# Variants of a minibinder against chorismate mutase

Target, chorismate mutase: MKESSQCKNMNDIREAIDIIDEDIVKLIAKRSLYVKEASKFKKDEEAVKDKERVEKVIKSKKNLAKRVNASPELVESIYRTMIDYFIKEEMKEWKKKQQF

Starting minibinder: MEKEVAEIRKSIAELSDDTEVSRLLKRAYRVQLKMIKQVDNGEKVDKGLVNEWFDTMEEADAIAEKDPAAKEVYRANLGHAIAIFKKIMYKSQ

The two are predicted to dock like this:
Amino acid sequence: MKESSQCKNMNDIREAIDIIDEDIVKLIAKRSLYVKEASKFKKDEEAVKDKERVEKVIKSKKNLAKRVNASPELVESIYRTMIDYFIKEEMKEWKKKQQF
Amino acid sequence: MEKEVAEIRKSIAELSDDTEVSRLLKRAYRVQLKMIKQVDNGEKVDKGLVNEWFDTMEEADAIAEKDPAAKEVYRANLGHAIAIFKKIMYKSQ
Repeated sequence: MKESSQCKNMNDIREAIDIIDEDIVKLIAKRSLYVKEASKFKKDEEAVKDKERVEKVIKSKKNLAKRVNASPELVESIYRTMIDYFIKEEMKEWKKKQQF
Repeated sequence: MEKEVAEIRKSIAELSDDTEVSRLLKRAYRVQLKMIKQVDNGEKVDKGLVNEWFDTMEEADAIAEKDPAAKEVYRANLGHAIAIFKKIMYKSQ
């Protein structure tokens, strides 16, 4: 993969982004496995702490974005989307449990 | 579950009556207050209340998927509502 400043045409750019996108998708998949396993260790969390925990995660990832010269706004949007998705998935799993 | 009741009443007070998503979220929270009353009385949580809660939250989700303003309100309450639901089910065992 060429460095961004060394790309000579759109095909060079496209090839590099495709490689990066594969890595992004693989990391999202891996992260999903750990988020699913987290439910084994969550028994008696207080409701107020869940809101505070989400905001702490967002703040932490915005700080990481700054350290690696990524947009904190973009990273916040991505992480809020992922968090919303997994919260909905958790609701679906609880609904299945109630139907037995 | 005094703490969760206080959180729910605060959340209800912060939601408007002007939008369908806010009215649905208030309804979902009020269903949770009924479930909590059962748990606090040592009673089994009524399956009808559980079903009503899921149906109400799913209806709110459907609206949120079509309307960005509704999605912001839904997002602000989804995690909190699920966390309370989990605690209700956990204590009802």

Every structure and binding outcome here is computed, and none has been measured.

## F54I

The starting design is the current lead. Its F54, on helix 3, sits against target M91, W94, K95 and Q98. When F54I is introduced, the predicted complex is far weaker. The binder cannot be placed reliably, so there are no new contacts to read. Presumably a shorter, branched side chain cannot cover the surface that the flat ring does.

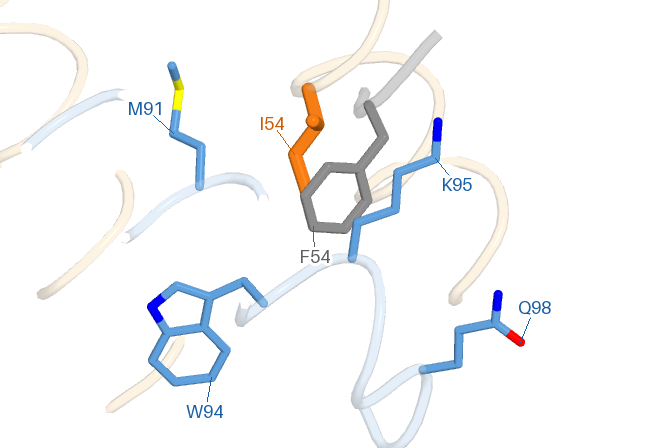
F54I beside target M91, W94, K95 and Q98, with the old side chain gray, the new one orange and target residues blue. Each close-up shows one of several predicted models, with close polar atoms joined by dashes; the text follows the consensus of the predictions, so the two can differ.

## R75Q

Binder R75, on helix 4, forms a salt bridge with target D84. Carrying R75Q, the binder is predicted to bind like the current lead. Glutamine still touches D84 and hydrogen bonds to it, which may make up for the lost charge pair.

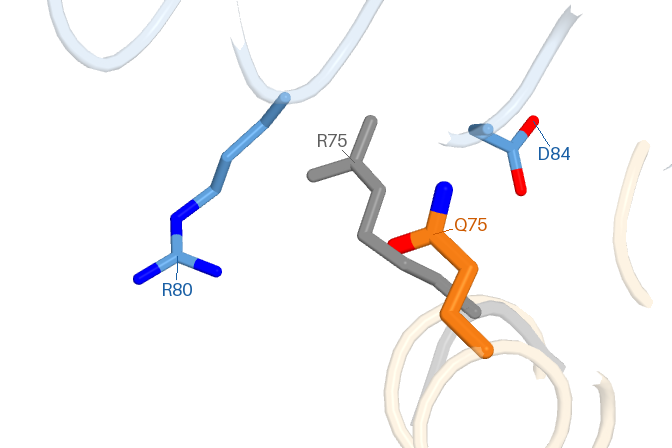
R75Q with target R80 and D84.

## F54Y

This edit adds a hydroxyl to the binder ring that meets target M91, W94, K95 and Q98. Set against the current lead, the F54Y variant is a far weaker binder in the prediction. No dependable binding mode emerges. Aromatic character alone seems insufficient, and the hydroxyl may lack room or a hydrogen-bond partner.

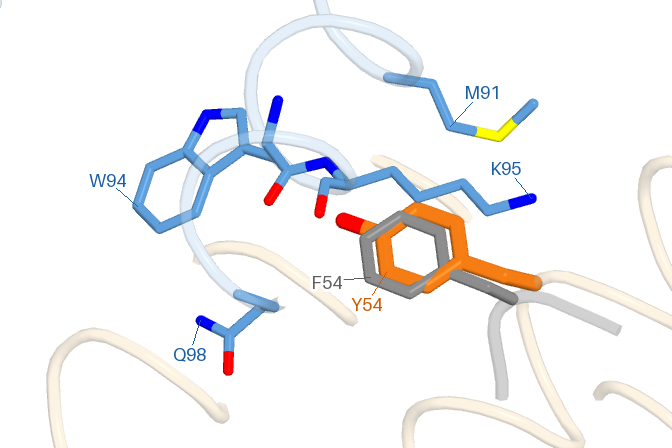
F54Y with target M91, W94, K95 and Q98.

## E7M and F54E

Binder E7, on helix 1, rests on target V48, while F54 lies in the patch around target M91 and W94. Together, E7M and F54E make for a far worse predicted binder, with no trustworthy placement. The edits are not separated, but a carboxylate facing methionine and tryptophan is the likelier problem.

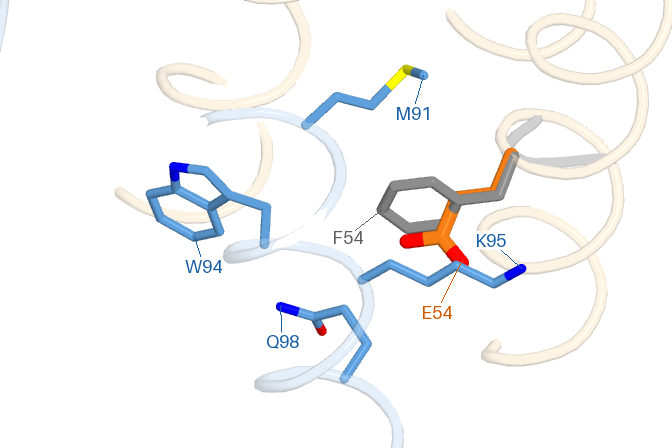
F54E, with the variant laid onto the earlier design's pose, beside target M91, W94, K95 and Q98.

## Y90W

Near the end of helix 4, binder Y90 touches target K43 and D44. For the Y90W variant, predicted affinity stays level. Tryptophan keeps only D44, and binder W53 loses touch with target M91. The larger ring apparently finds nothing extra to hold.

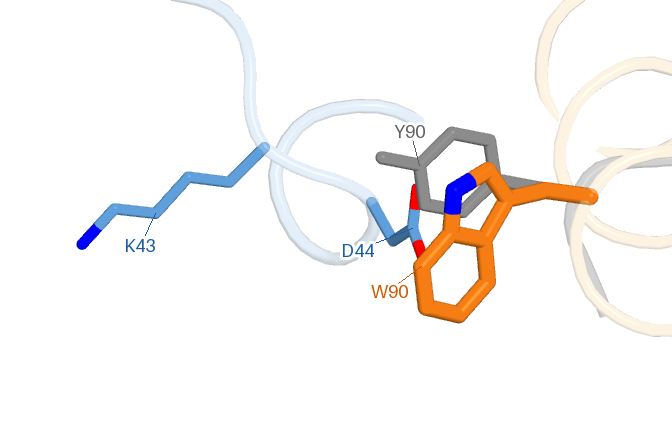
Y90W with target K43 and D44.

## V50L and K86N

Binder V50, on helix 3, meets target Q98. Binder K86, on helix 4, lies along target W94 and forms a salt bridge with E90. V50L with K86N seems to diminish predicted affinity, and the binder's position becomes uncertain. Short, neutral asparagine probably cannot do either of the lysine's jobs, though the leucine may share the blame.

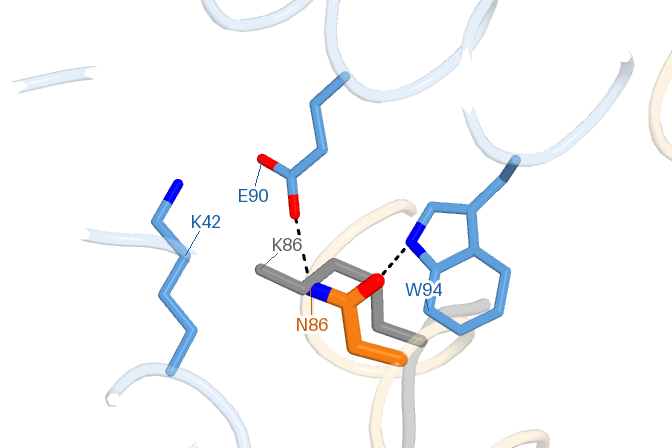
K86N with target K42, E90 and W94.

## Y90F

This edit removes the hydroxyl from binder Y90, the neighbor of target K43 and D44. With Y90F introduced, the modelled complex is about as tight as before. Phenylalanine makes no lasting contact, and binder L78 slips off target K88, suggesting that the tyrosine's contacts contribute little.

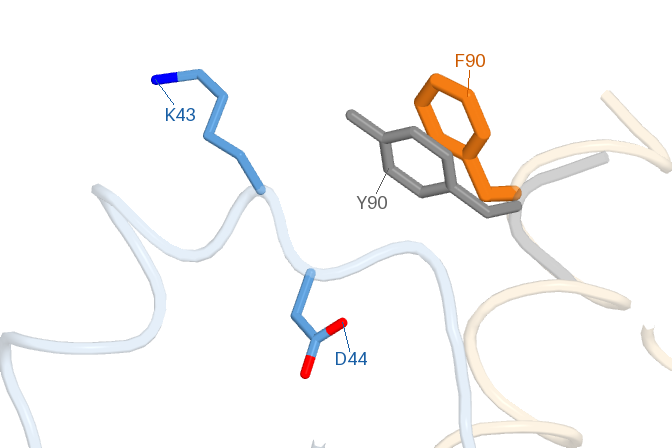
Y90F with target K43 and D44.

## A83R

Binder A83, on helix 4, sits against target A47 and D50. Carrying A83R, the binder is expected to bind like the current lead. Arginine forms salt bridges with target E45 and D50 but comes near the positive K42, and binder L78 loses target K88. These gains and costs may cancel.

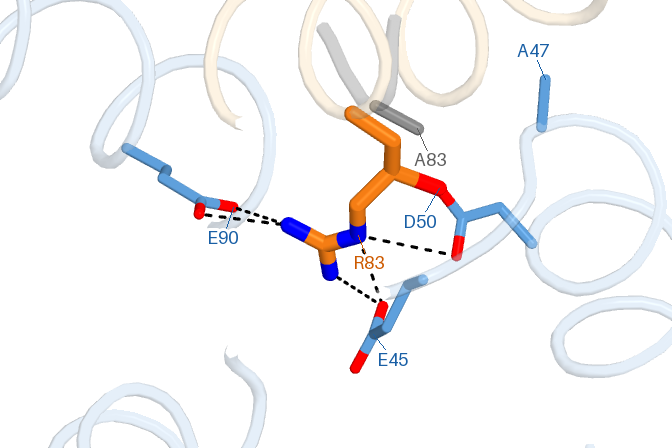
A83R with target E45, A47, D50 and E90.

## F54W

Here a larger ring replaces binder F54 against target M91, W94, K95 and Q98. The F54W variant is predicted to be a far weaker binder than the current lead. It has no well-defined position on the target. With smaller, larger and more polar replacements all faring badly, the site appears to select for phenylalanine's shape.

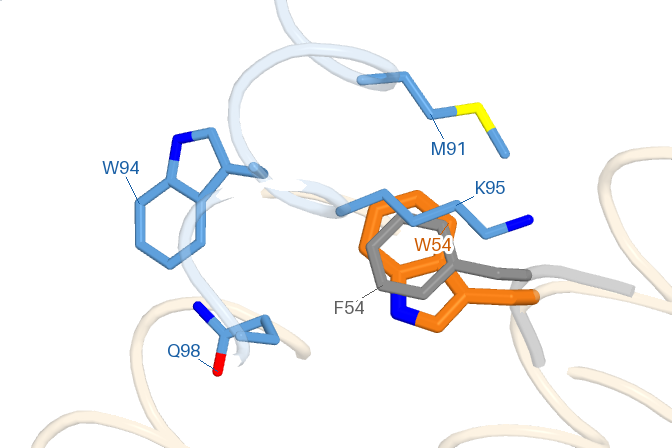
F54W with target M91, W94, K95 and Q98.

## K3A and G79Y

Binder K3, on helix 1, forms a salt bridge with target E46, and binder G79, on helix 4, grazes target I87. K3A and G79Y make for an essentially unchanged binder in the prediction. The E46 bridge goes, while tyrosine reaches target V54, I83 and I87 and hydrogen bonds to D84. Elsewhere, binder M57 gains target M91, but binder L78 and I82 lose target K88 and I87, respectively. The tyrosine may trade old contacts for new ones, or offset a cost of K3A.

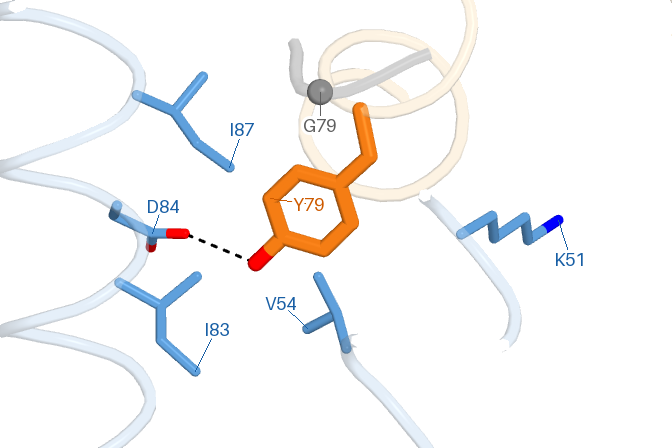
G79Y with target K51, V54, I83, D84 and I87.

## I82F

Binder I82, on helix 4, contacts target I87 and M91. For the I82F variant, predicted affinity rises sharply, and it becomes the current lead. The ring keeps both partners and extends to target E90 and W94. Binder M57 and L78 also settle against target M91, and L78 reaches target D84. Phenylalanine probably fills a largely hydrophobic space that isoleucine leaves partly empty.

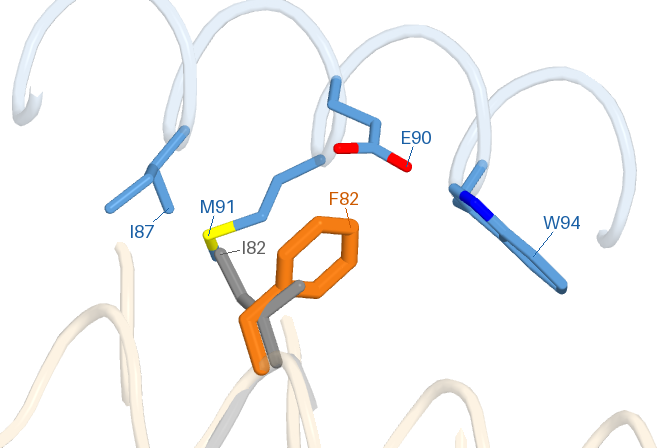
I82F with target I87, E90, M91 and W94.

## M57Q

Binder M57, on helix 3, now touches target M91. When M57Q is introduced, the computed complex is about equally tight, and the edit is not kept. Glutamine holds the M91 contact, although binder L78 loses its own. A side chain of similar length seems to suffice.

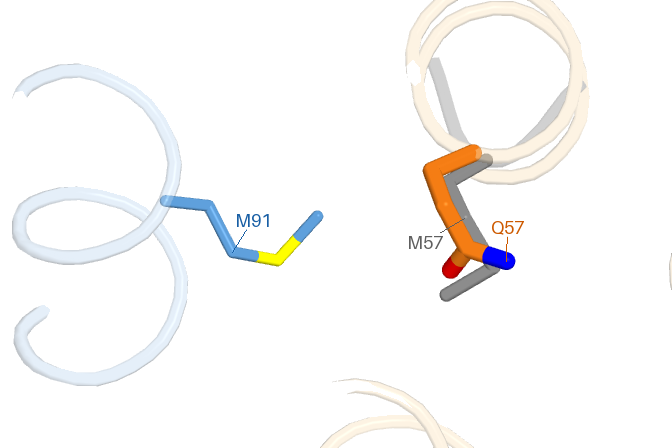
M57Q with target M91.

## N51K and K87A

Binder N51, on helix 3, has no regular partner, and K87, on helix 4, only brushes target D44, E45 and E46. Carrying N51K and K87A, the binder is predicted to bind better than the current lead and replaces it. A87 stays clear of the target, while the new K51 lies against target F100, as do binder V50 and F54. Binder K47 hydrogen bonds to the backbone of target Q99. Lysine's long aliphatic stem suits an aromatic neighbor, so engaging the target's tail may explain the gain, but neither edit is tested alone.

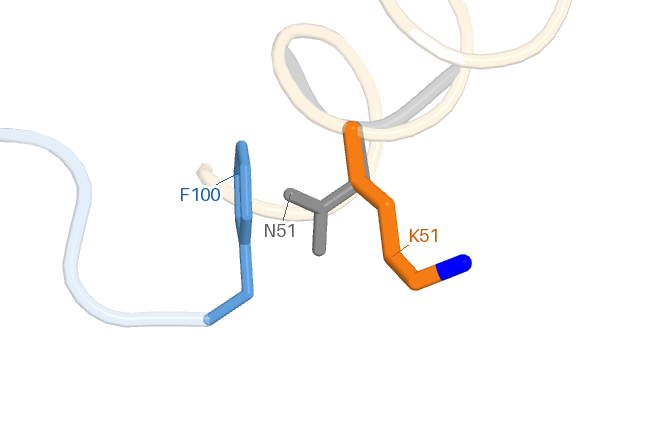
N51K with target F100.

## E7W

Binder E7 leans on target V48 from helix 1. Set against the current lead, the E7W variant is predicted to be an equivalent binder. Tryptophan also touches V48, while binder K86 loses its close fit with target E90. The added bulk finds no new partner, which may be why it brings nothing.

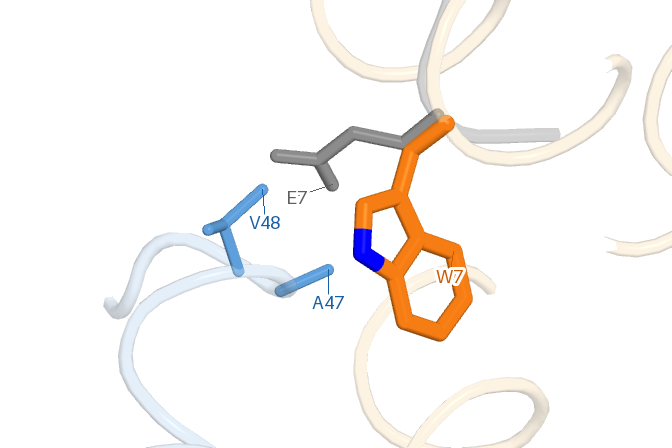
E7W with target A47 and V48.

## F54W and D61T

Binder F54 now contacts target M91, W94, K95 and F100, and D61, further along helix 3, forms a salt bridge with target K88. F54W and D61T make for a worse predicted binder. Tryptophan keeps the ring's partners and adds target Q98, but threonine lets go of K88. Binder K3, K47 and V50 also lose their respective links to target E46, Q99 and Q98. The indole may nudge the binder out of position, though the lost K88 bridge could matter too.

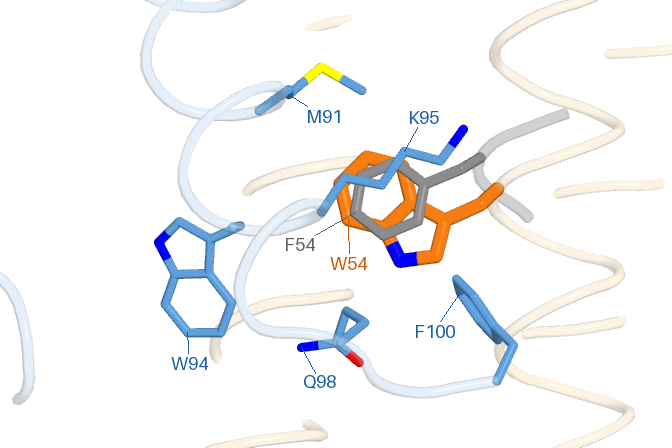
F54W with target M91, W94, K95, Q98 and F100.

## E7A

This edit trims binder E7, beside target V48, to a methyl group. E7A seems to enhance predicted affinity, and the variant becomes the current lead. Alanine still touches V48, and binder E4 now joins it. Since tryptophan brings no gain, small size probably matters more than losing the charge, perhaps by letting helix 1 approach more closely.

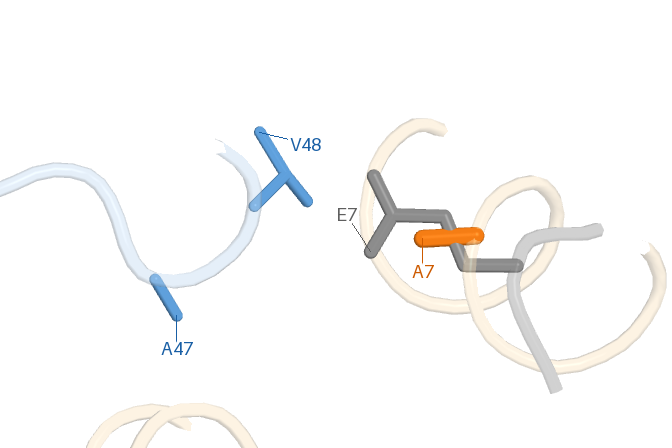
E7A with target A47 and V48.

## F54P

In the current lead, binder F54 still meets target M91, W94, K95 and F100. For the F54P variant, computed affinity falls. Proline keeps none of these contacts and may distort helix 3, since it lacks a backbone amide hydrogen. A new salt bridge from binder D55 to target K95 evidently does not compensate.

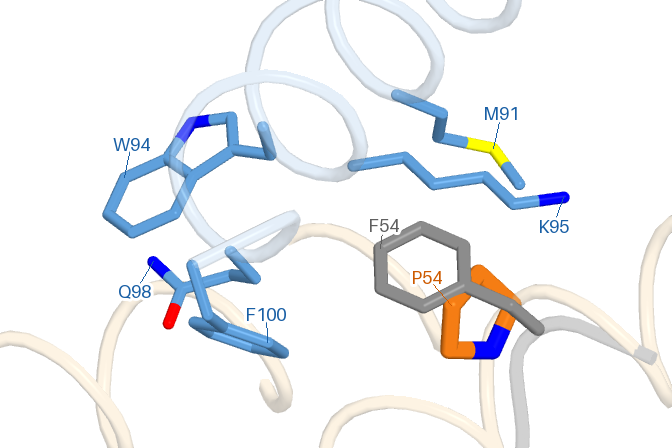
F54P with target M91, W94, K95, Q98 and F100.

## W53F and R75Y

Binder W53, on helix 3, touches target M91, while binder R75 lies against target R80 and pairs with D84. When W53F and R75Y are introduced, the predicted complex is about as tight, and neither is kept. F53 only skims M91. Tyrosine contacts target D84 and hydrogen bonds to K88, and binder K71 no longer sits near that like charge. These changes may balance the lost salt bridge.

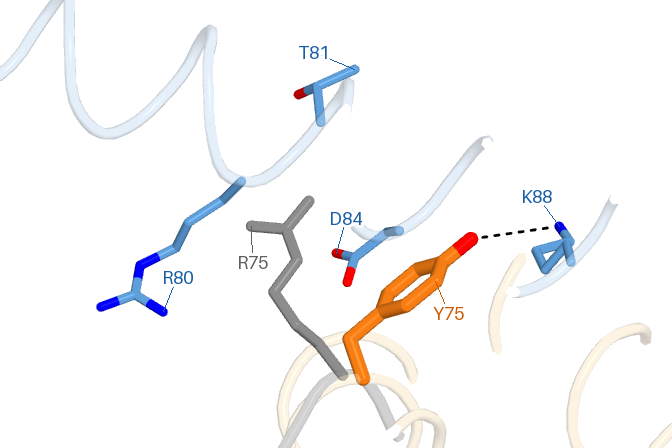
R75Y with target R80, T81, D84 and K88.

## K47E

Binder K47, on helix 3, makes only glancing contact with target Q99 and F100 in the current lead. Carrying K47E, the binder is expected to bind much the same, so the lead stands. Glutamate rests against Q99, suggesting that charge matters little at this edge.

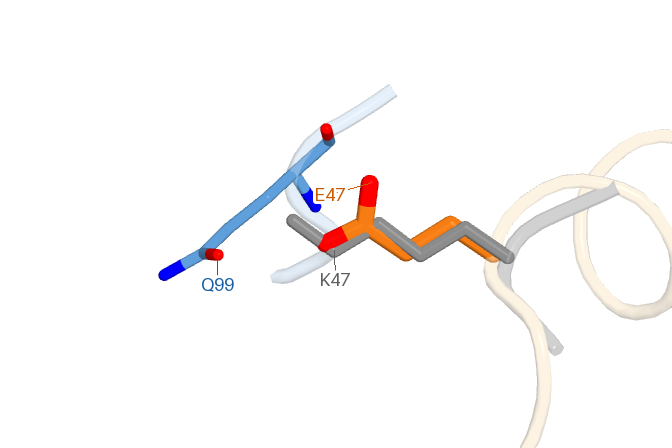
K47E with target Q99.

## The design with E7A, N51K, I82F and K87A

The best design overall is: MEKEVAAIRKSIAELSDDTEVSRLLKRAYRVQLKMIKQVDNGEKVDKGLVKEWFDTMEEADAIAEKDPAAKEVYRANLGHAFAIFKAIMYKSQ

It is predicted to bind far better than the start, and its interface is modelled with confidence.

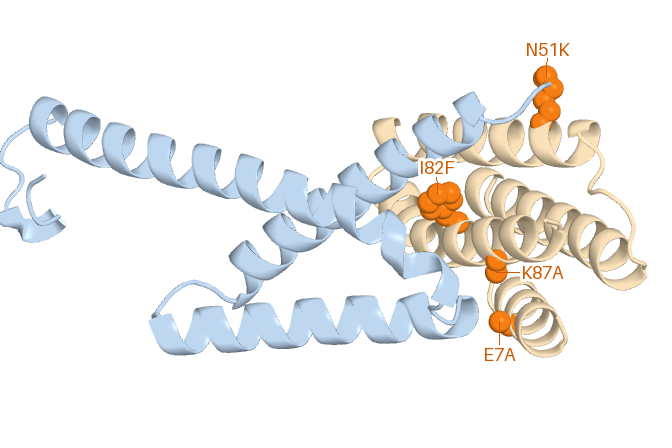
The whole final complex, with the target pale blue, the binder pale orange and side chains that differ from the start as orange spheres.

## What the predictions favor against this target

The predictions favor a hydrophobic core from binder helices 3 and 4 laid over target I87, M91 and W94. Phenylalanines at binder positions 54 and 82 carry it, surrounded by W53, M57, L78, F85 and M89. Phenylalanine does far better than isoleucine at 82. At 54, every variant with another residue does worse, so avoid even tyrosine and tryptophan.

Around that core, the favored binder has a small side chain at 7, facing target V48, and lysine at 51, facing target F100, together with alanine at 87. It retains salt bridges from binder E58 to target K95, D61 and E65 to K88, and K86 to E90. Keeping D61 and K86 is prudent, although each is replaced only alongside another edit. Binder positions 47, 57, 75, 83 and 90 tolerate the substitutions tried, but extra bulk or new polar contacts there bring no predicted gain.